The target is a DUF1330 domain-containing protein from Alphaproteobacteria. The site, approached here by an antibody Fv, is one face of a helix together with the neighbouring strands and loops. Every structure and every effect of a mutation described here is computed, not measured.

Target sequence: MAAYVIIMREESIQDQEALAEYMRRAMESPFNPKMKILAFYGASETTEGKAPDGVVIMEFPTMEDAKEWYDSPHYREARKFRHKAAPNRDIFVEGFVMPTA

Starting Fv: VH: EVQLVESGGGLVKPGGSLRLSCAASGFTKDNLGMHWVRQAPGKGLEWVSSILLSVGNTYYADSVKGRFTISRDNSGNSLFLQMNSLRVEDTAVYYCARTGFLKIGKKPYILFDNWGQGTLVTVSS VL: QSVLTQTPSASGTPGQRVTISCSGSRSNIGKNSVYWFQQFPGAAPQLLIYRNNKRPSGVPARFSGSKSDTSASLAISGLRSEDEAHYYCAADKNVFLHYVFGGGTKVTVL

A model of the two together, with the target as the first chain:
């Protein structure tokens, strides 16, 4: 069952130094063949509720794979800077396969 | 240290196409993104398109969306801009530019600091 | 038409202080870093200021940037004849990938 990781930046960047460090560490990330990036701070429109400042959506083969990446030594250190840079909401969502004929 | 050299500009009729190239040389491992910025004769700078090098995500100004495509060569240090359905208002010098990282002590900064010399695109009947 | 609004021209005599303004909105200058570029006739732009008020190596201390709310300023103290150029502000809008520029200010040294 696929798993989705949704990262919502709730407000604008408050610490540009922290953001720069996160981006630098993200560019140095070990390749993860299980991660599929579906959206990366693309243009968005909020039709209801408070608009997030930006959204990332990732897909993994399983929830365990998603959590293993999220808590990996490299990303565990990197995400500290992402959270220091701005308020973020990190959400794990279990996938769903629509039944077909 | 990083050098950017644009090429592929020229004269083209409205509705035509051109492909711009930007060759990067020097030490480029700290590049964050690459950009196209244009300047119409006697006018100011206008951002056209960007690509994030680590993820490959692309972004476009509304004025070129659907007509222009930014890309790069995965095996080399080349950036491209495919320009289709060209209009007279696309006439400009097109600059290739980069954003990269600079560390001062332990603190990283993001700079929009390297520009090529530009290549002229003229769209005229 | 530029997204950021700059005064079109400014002038001064050698030794004077000249200030260039750049107006934007909450979605650009208000939230994000401001850059300034200097452009001489026939040349590519050169970075003058990054992250609102920082100078890259080689840029003289007489250039200073500031930002307040949705506006930014570039000041040139001790104006020199070699400062005669066009000056552009720019702002990051989205994760260092979406930039907006001002229309430019021509600085003339009298």
């Amino acid at each position: 069952m696929a798993a989705y990781v949704i990262i919502m930046r709730e407000e604008s960047i408050q610490d540009q130094e922290a953001l720069a460090e996160y981006m630098r560490r993200a560019m140095e990330s070990p390749f993860n063949p299980k991660m599929k990036i579906l959206a990366f701070y693309g243009a968005s429109e909020t039709t209801e509720g408070k608009a997030p400042d930006g959204v990332v959506i990732m897909e993994f083969p399983t929830m365990e794979d998603a959590k293993e990446w999220y808590d990996s030594p490299h990303y565990r250190e990197a995400r500290k800077f992402r959270h220091k840079a701005a308020p973020n909401r990190d959400i794990f969502v279990e996938g769903f396969v629509m039944p077909t004929a | 240290e990083v050098q950017l050299v644009e090429s592929g500009g020229g004269l083209v009729k409205p509705g035509g196409s051109l492909r711009l190239s930007c060759a990067a040389s020097g030490f480029t491992k700290d590049n964050l993104g690459m950009h196209w910025v244009r300047q119409a004769p006697g006018k100011g700078l206008e951002w056209v398109s960007s690509i994030l090098l680590s993820v490959g995500n692309t972004y476009y100004a509304d004025s070129v969306k659907g007509r222009f495509t930014i890309s790069r060569d995965n095996s080399g240090n080349s950036l491209f801009l495919q320009m289709n359905s060209l209009r007279v208002e696309d006439t400009a010098v097109y600059y290739c530019a980069r954003t990269g990282f600079l560390k001062i002590g332990k603190k990283p900064y993001i700079l929009f600091d390297n520009w090529g010399q530009g290549t002229l695109v003229t769209v005229s009947s | 038409q530029s997204v950021l609004t700059q005064t079109p021209s400014a002038s001064g005599t050698p030794g004077q202080r000249v200030t260039i303004s750049c107006s934007g909105s909450r979605s650009n200058i208000g939230k994000n870093s401001v850059y300034w570029f200097q452009q001489f006739p026939g040349a590519a732009p050169q970075l003058l200021i990054y992250r609102n008020n920082k100078r890259p190596s080689g840029v003289p201390a007489r250039f200073s940037g500031s930002k307040s709310d949705t506006s930014a300023s570039l000041a040139i103290s001790g104006l020199r004849s070699e400062d005669e150029a066009h000056y552009y502000c720019a702002a990051d809008k989205n994760v260092f990938l979406h930039y907006v520029f001002g229309g430019g200010t021509k600085v003339t040294v009298l």

Antibody residues carry HC or LC for the heavy or light chain, numbered sequentially along each; unprefixed residues are the target's. In the starting model, our initial lead, CDR-H3 lies along the helix from E17 to M27, CDR-H2 covers I37 and F40, and the light chain reaches Q16, L19 and Y41.

## Mutant 1: HC K29S

When HC K29S is applied, binding should stay about the same. Neither lysine nor serine makes a lasting target contact from this CDR-H1 position, so the charge seems dispensable. The lead is unchanged.

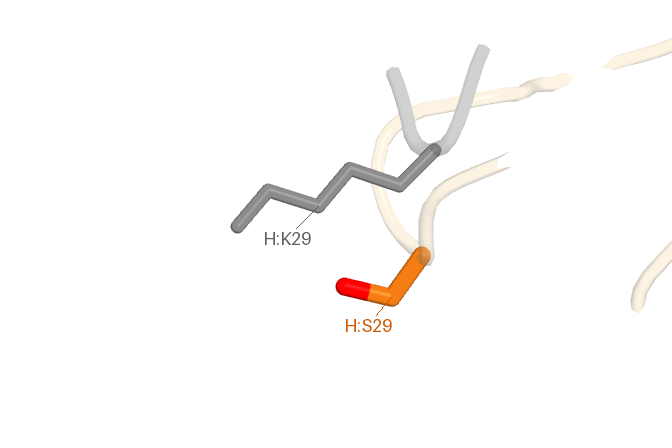
HC K29S, with no target residue near enough to draw; close-ups show old side chains in gray, new ones in orange and target residues in blue. Here and below, any dashes link polar atoms that lie close in one sampled model; the description keeps to bonds found in a majority of the models.

## Mutant 2: HC L32A + LC V95F

If HC L32A + LC V95F is introduced, the prediction is severe impairment. HC L32 rests on M27 and LC V95 against M23 and Y41, but the mutant cannot be placed reliably. Lost packing at the alanine or crowding by the phenylalanine could be responsible.

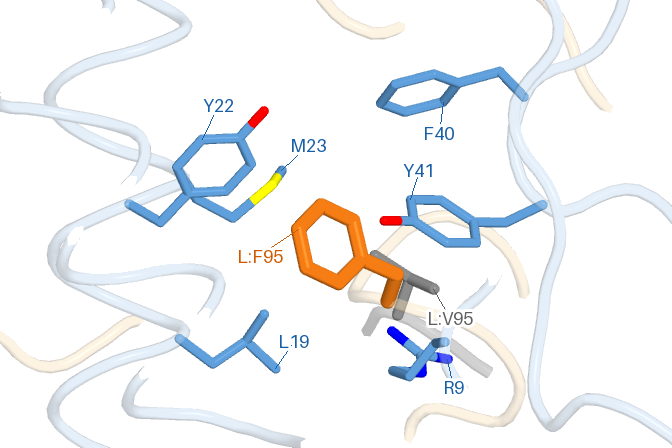
LC V95F among target residues including L19, M23, F40 and Y41.

## Mutant 3: LC S33N

The LC S33N variant is predicted to bind about as well as the current lead, and is not kept. A CDR-L1 hydrogen bond to Q16 fades to a glancing contact, while HC I110 picks up M23, perhaps in compensation.

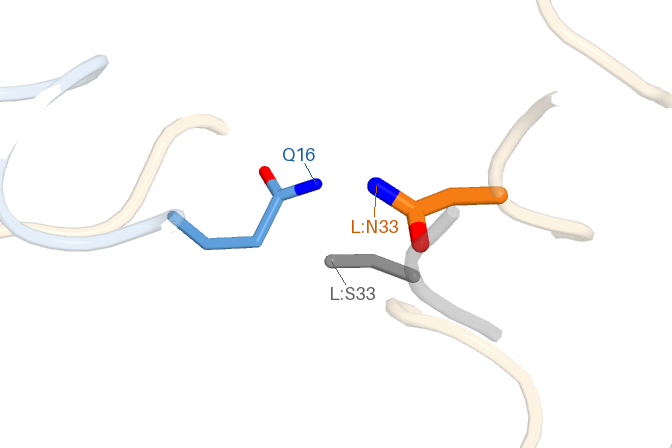
LC S33N beside target Q16.

## Mutant 4: LC D92E

LC D92E is expected to make this Fv a far weaker binder than the current lead. The CDR-L3 aspartate has no stable target contact, yet one extra methylene leaves the binding mode uncertain. The contacts do not explain this.

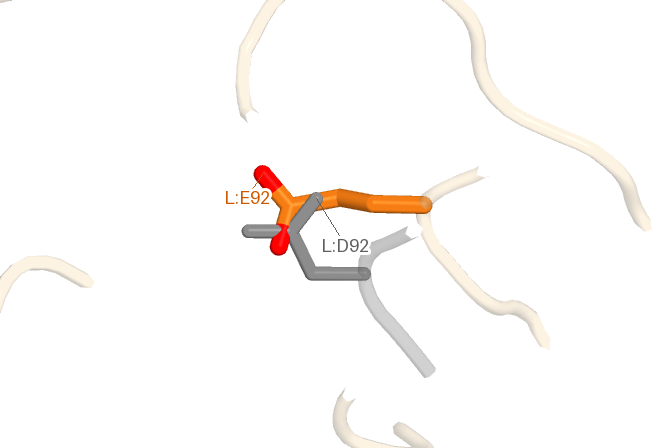
LC D92E, with no target residue in drawing range.

## Mutant 5: HC L52I + HC P108L

With HC L52I + HC P108L, predicted binding holds roughly steady, and the lead stands. HC I52 loses the leucine's contact with F40, but HC N57 takes it up. In CDR-H3, HC L108 keeps A20 and trades E21 for R24, so gains and losses may cancel.

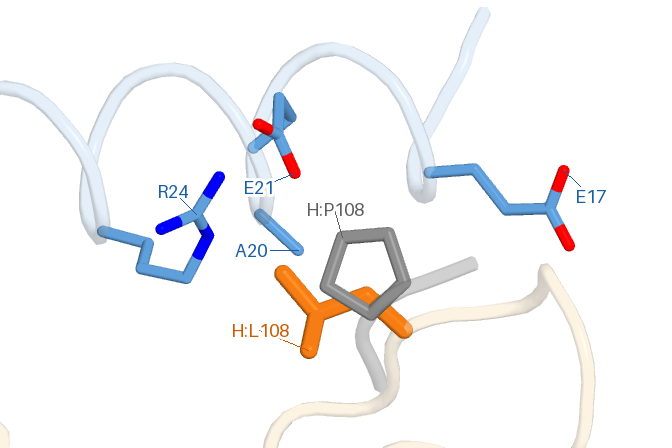
HC P108L facing target E17, A20, E21 and R24.

## Mutant 6: HC F101D

For HC F101D, the computed verdict is a large loss of binding. The CDR-H3 phenylalanine lies across M23, R24 and M27, and with aspartate no convincing complex forms. A carboxylate might pair with R24, but it is probably a poor substitute for a ring covering the methionines.

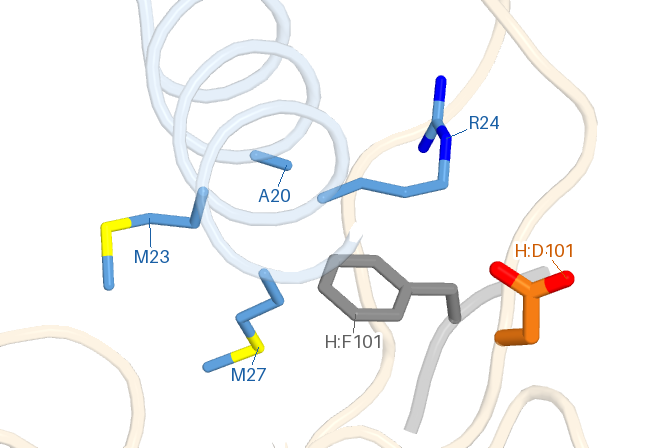
HC F101D against target A20, M23, R24 and M27.

## Mutant 7: HC L32G + HC F101Y + HC P108F + LC K31R

The HC L32G + HC F101Y + HC P108F + LC K31R variant is predicted to be far less able to bind. The heavy-chain mutations all alter residues that pack along the helix, while LC K31 had touched S12 and formed a salt bridge with D53. With no dependable structure and so many changes, none can be singled out.

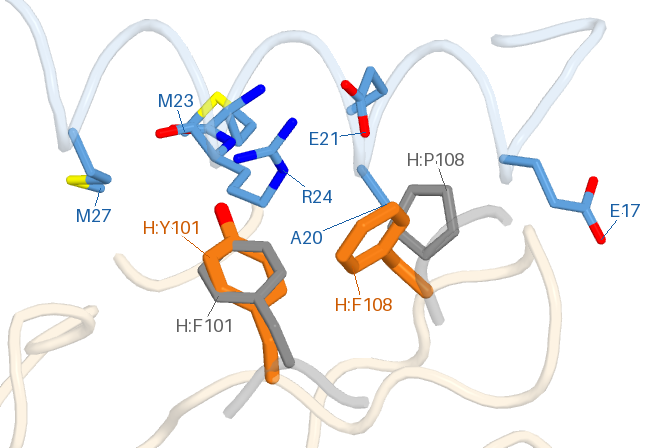
HC F101Y + HC P108F along the target helix from E17 to M27.

## Mutant 8: HC N31L

HC N31L is expected to leave affinity near that of the current lead, and is set aside. Either side chain only grazes M27 from CDR-H1, so the added hydrophobic surface probably has little to bury itself against.

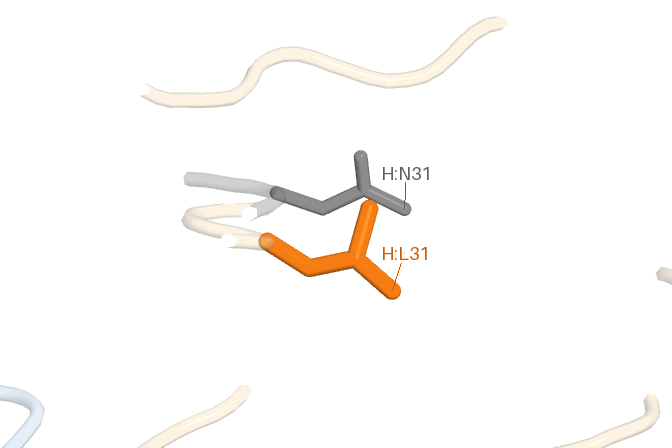
HC N31L, with no target residue close enough to show.

## Mutant 9: LC N94P

When LC N94P is applied, modelled binding weakens sharply, and the Fv finds no settled placement. The asparagine hydrogen-bonds to the backbone of Y41. Proline cannot replace that side-chain chemistry and may also distort CDR-L3.

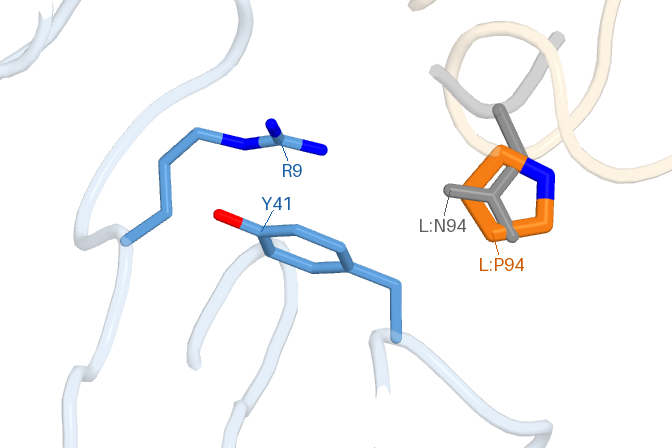
LC N94P near target R9 and Y41.

## Mutant 10: HC S54K

If HC S54K is introduced, the prediction is improvement. The CDR-H2 lysine packs against M27, as serine did, and also hydrogen-bonds to the backbone of S29, so its reach is the likely advantage. Nearby, HC Y59 gains contact with Y41. This becomes the current lead.

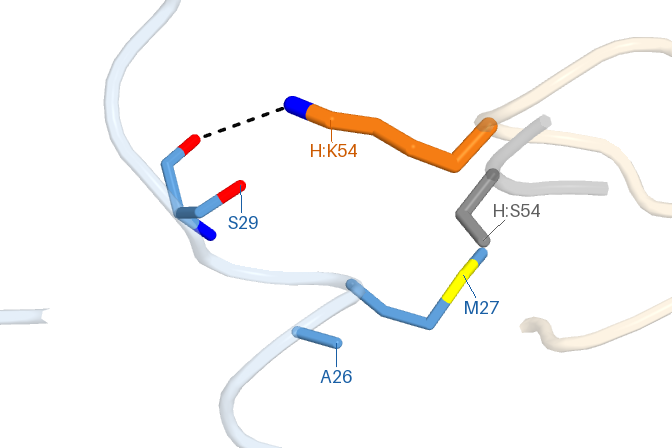
HC S54K beside target A26, M27 and S29.

## Mutant 11: HC V55I

The HC V55I variant is predicted to bind better and is carried forward. In the current lead, valine touches only I37, whereas isoleucine spans M27, I37 and F40. The added carbon seems to fill hydrophobic space between helix and strand, although HC Y59 lets go of Y41.

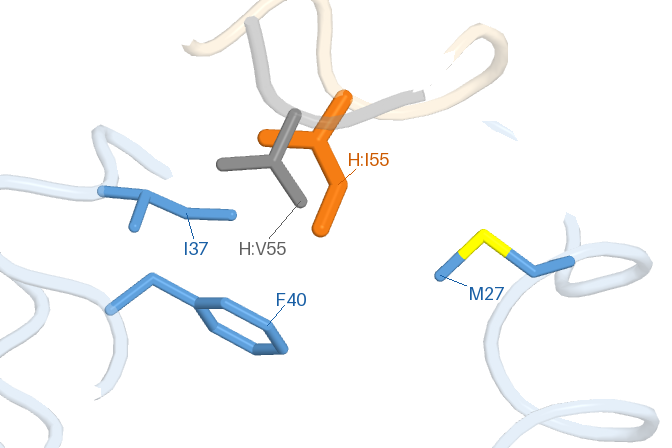
HC V55I with target M27, I37 and F40.

## Mutant 12: HC K107L + HC P108T

HC K107L + HC P108T is expected to raise affinity, and both mutations join the lead. Leucine keeps the lysine's packing on E17. Threonine retains A20 and E21, exchanges E17 for R24, and adds a hydrogen bond to E21 that proline could not donate.

Around them, HC K103 gains a salt bridge to E21, and HC Y109 and LC R51 settle against E17, while HC I55 loses M27. A better fit to the helix's acidic residues is plausible, but the credit belongs to the pair.

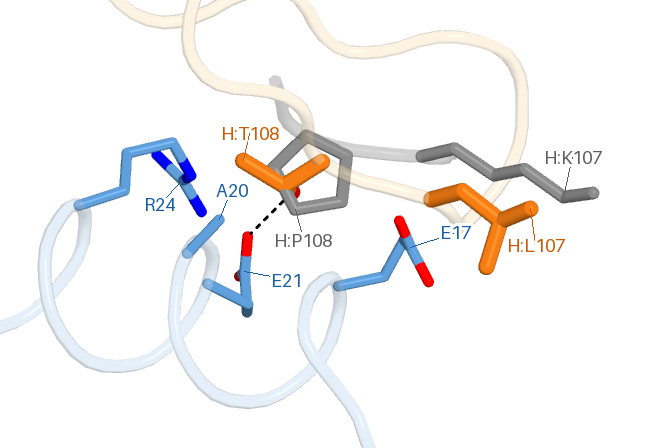
HC K107L + HC P108T facing target E17, A20, E21 and R24.

## Mutant 13: HC K54F + HC K103D

With HC K54F + HC K103D, predicted binding falls steeply, leaving no trustworthy complex. Phenylalanine cannot make the lysine's hydrogen bond to S29. Aspartate removes a positive charge beside R24, but puts an acid where E21 had its salt-bridge partner. Either change could be costly.

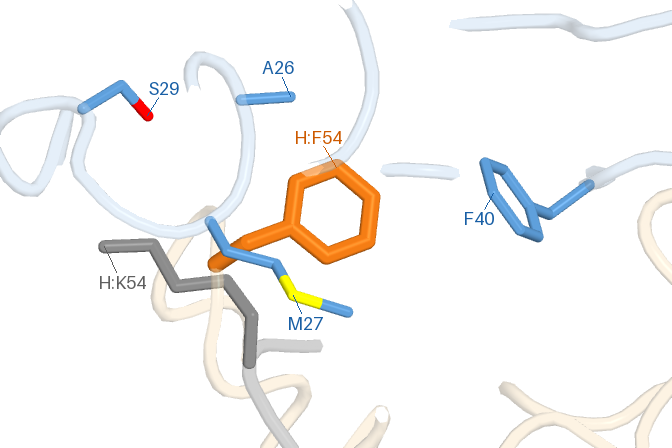
HC K54F near target A26, M27, S29 and F40.

## Mutant 14: HC F101L

For HC F101L, the computed verdict is impairment. Leucine holds R24 but loses M23 and M27, although HC L32 gains M23. Taken with the aspartate result, this suggests that the position needs breadth as well as hydrophobicity.

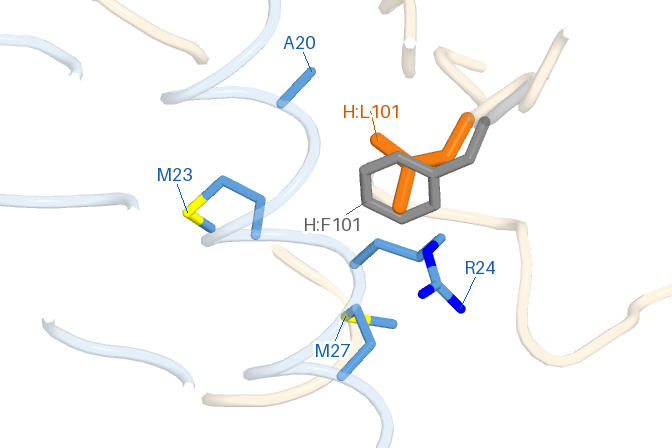
HC F101L against target A20, M23, R24 and M27.

## Mutant 15: LC F96Q

The LC F96Q variant is predicted to be about as able to bind as the current lead, which stays. Glutamine gives up the ring's packing on L19, while HC L32 gains M23. That CDR-L3 contact appears dispensable in this setting.

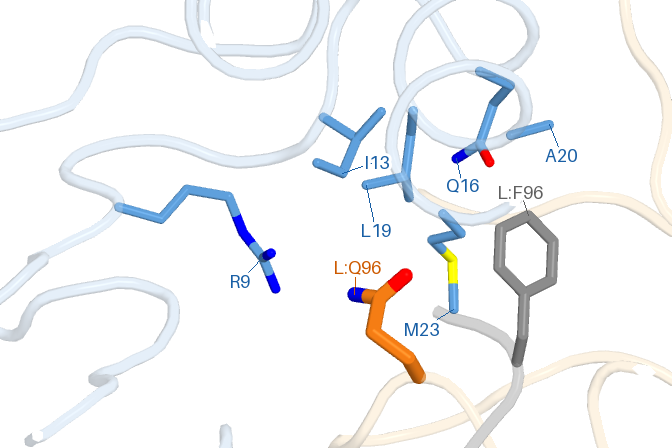
LC F96Q among target residues including Q16, L19 and M23.

## Mutant 16: HC N57R + HC Y109N

HC N57R + HC Y109N is expected to bind far more weakly than the current lead. HC N57 had packed on F40, whereas arginine merely skims F40, Y41 and G42. HC N109 loses the tyrosine's hold on E17 and only brushes A20. The salt bridge from HC K103 to E21 also goes, so both loops may share the blame.

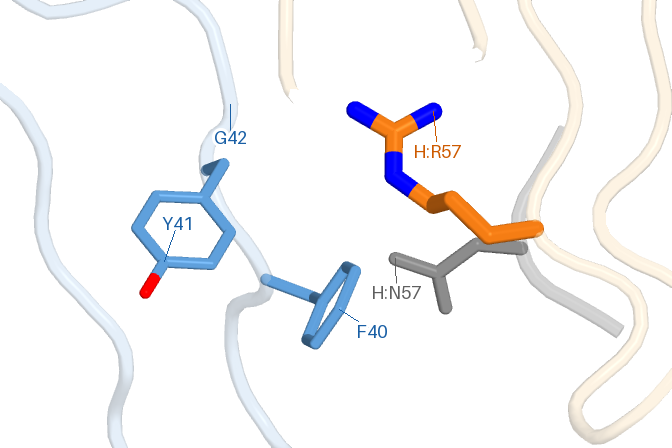
HC N57R beside target F40, Y41 and G42.

## Mutant 17: HC N57A + LC D92E

When HC N57A + LC D92E is applied, modelled binding strengthens, and both are kept. Alanine touches F40 more lightly than asparagine did, and glutamate just reaches Q16. LC K31 swaps its salt bridge with D53 for a hydrogen bond to S12, and HC L32 gains M23.

These shifts do not clearly explain the gain. LC D92E alone was very damaging in the starting Fv, so its effect apparently depends on the surrounding sequence.

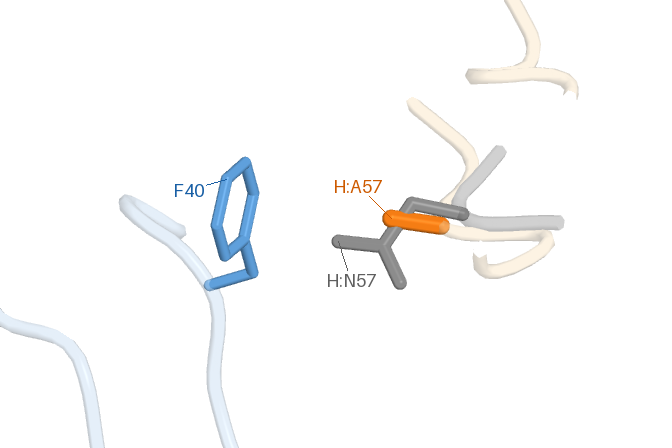
HC N57A next to target F40.

## Mutant 18: HC I110V + LC N53D + LC V95G + LC F96Y

If HC I110V + LC N53D + LC V95G + LC F96Y is introduced, the prediction is improvement, and the set is retained. In the current lead, LC F96 packs against L19, M23 and F40; tyrosine keeps only L19 but hydrogen-bonds to Q16, as LC E92 now does too.

LC G95 brushes I13, L19 and M23, where valine no longer had a stable contact. HC V110 eases away from A20, and LC position 53 stays out of contact. The bonds to Q16 are an attractive explanation, though no mutant isolates them.

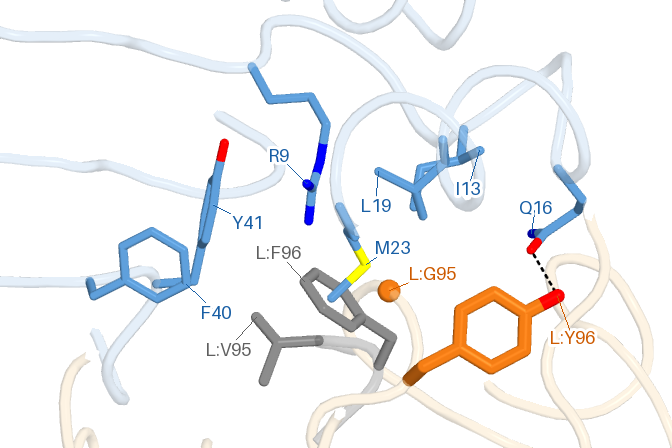
LC V95G + LC F96Y among target residues including I13, Q16, L19 and M23.

## What the target wants

Mutant 18 is the best design overall, predicted to bind far better than the start. It carries HC S54K + V55I + N57A + K107L + P108T + I110V and LC N53D + D92E + V95G + F96Y.

Final Fv: VH: EVQLVESGGGLVKPGGSLRLSCAASGFTKDNLGMHWVRQAPGKGLEWVSSILLKIGATYYADSVKGRFTISRDNSGNSLFLQMNSLRVEDTAVYYCARTGFLKIGKLTYVLFDNWGQGTLVTVSS VL: QSVLTQTPSASGTPGQRVTISCSGSRSNIGKNSVYWFQQFPGAAPQLLIYRNDKRPSGVPARFSGSKSDTSASLAISGLRSEDEAHYYCAAEKNGYLHYVFGGGTKVTVL

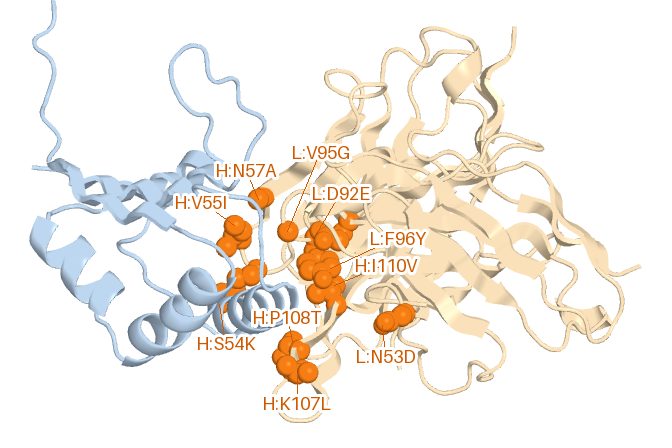
The final complex, with the target pale blue, the Fv pale orange and side chains that differ from the start as orange spheres.

The predictions favor hydrophobic cover for M23, M27, I37 and F40, bordered by polar contacts. Single mutations give the clearest evidence: a broad aromatic ring at HC 101, isoleucine at HC 55, a long hydrogen-bond donor at HC 54 to reach the S29 backbone, and asparagine at LC 94 for the Y41 backbone.

More tentatively, the combined mutations favor HC T108 and HC K103 as partners for E21, HC L107 and HC Y109 against E17, a small residue at HC 57 beside F40, and LC E92 and LC Y96 bonding to Q16.

The predictions argue against a smaller or acidic residue at HC 101 and proline at LC 94. They also disfavor replacing the lysines at HC 54 and HC 103 together, and combinations that shrink HC L32 while adding bulk elsewhere. HC 29 and HC 31 tolerate the changes tried, while LC 92 shows that a mutation that fails in one background can be worth retesting in another.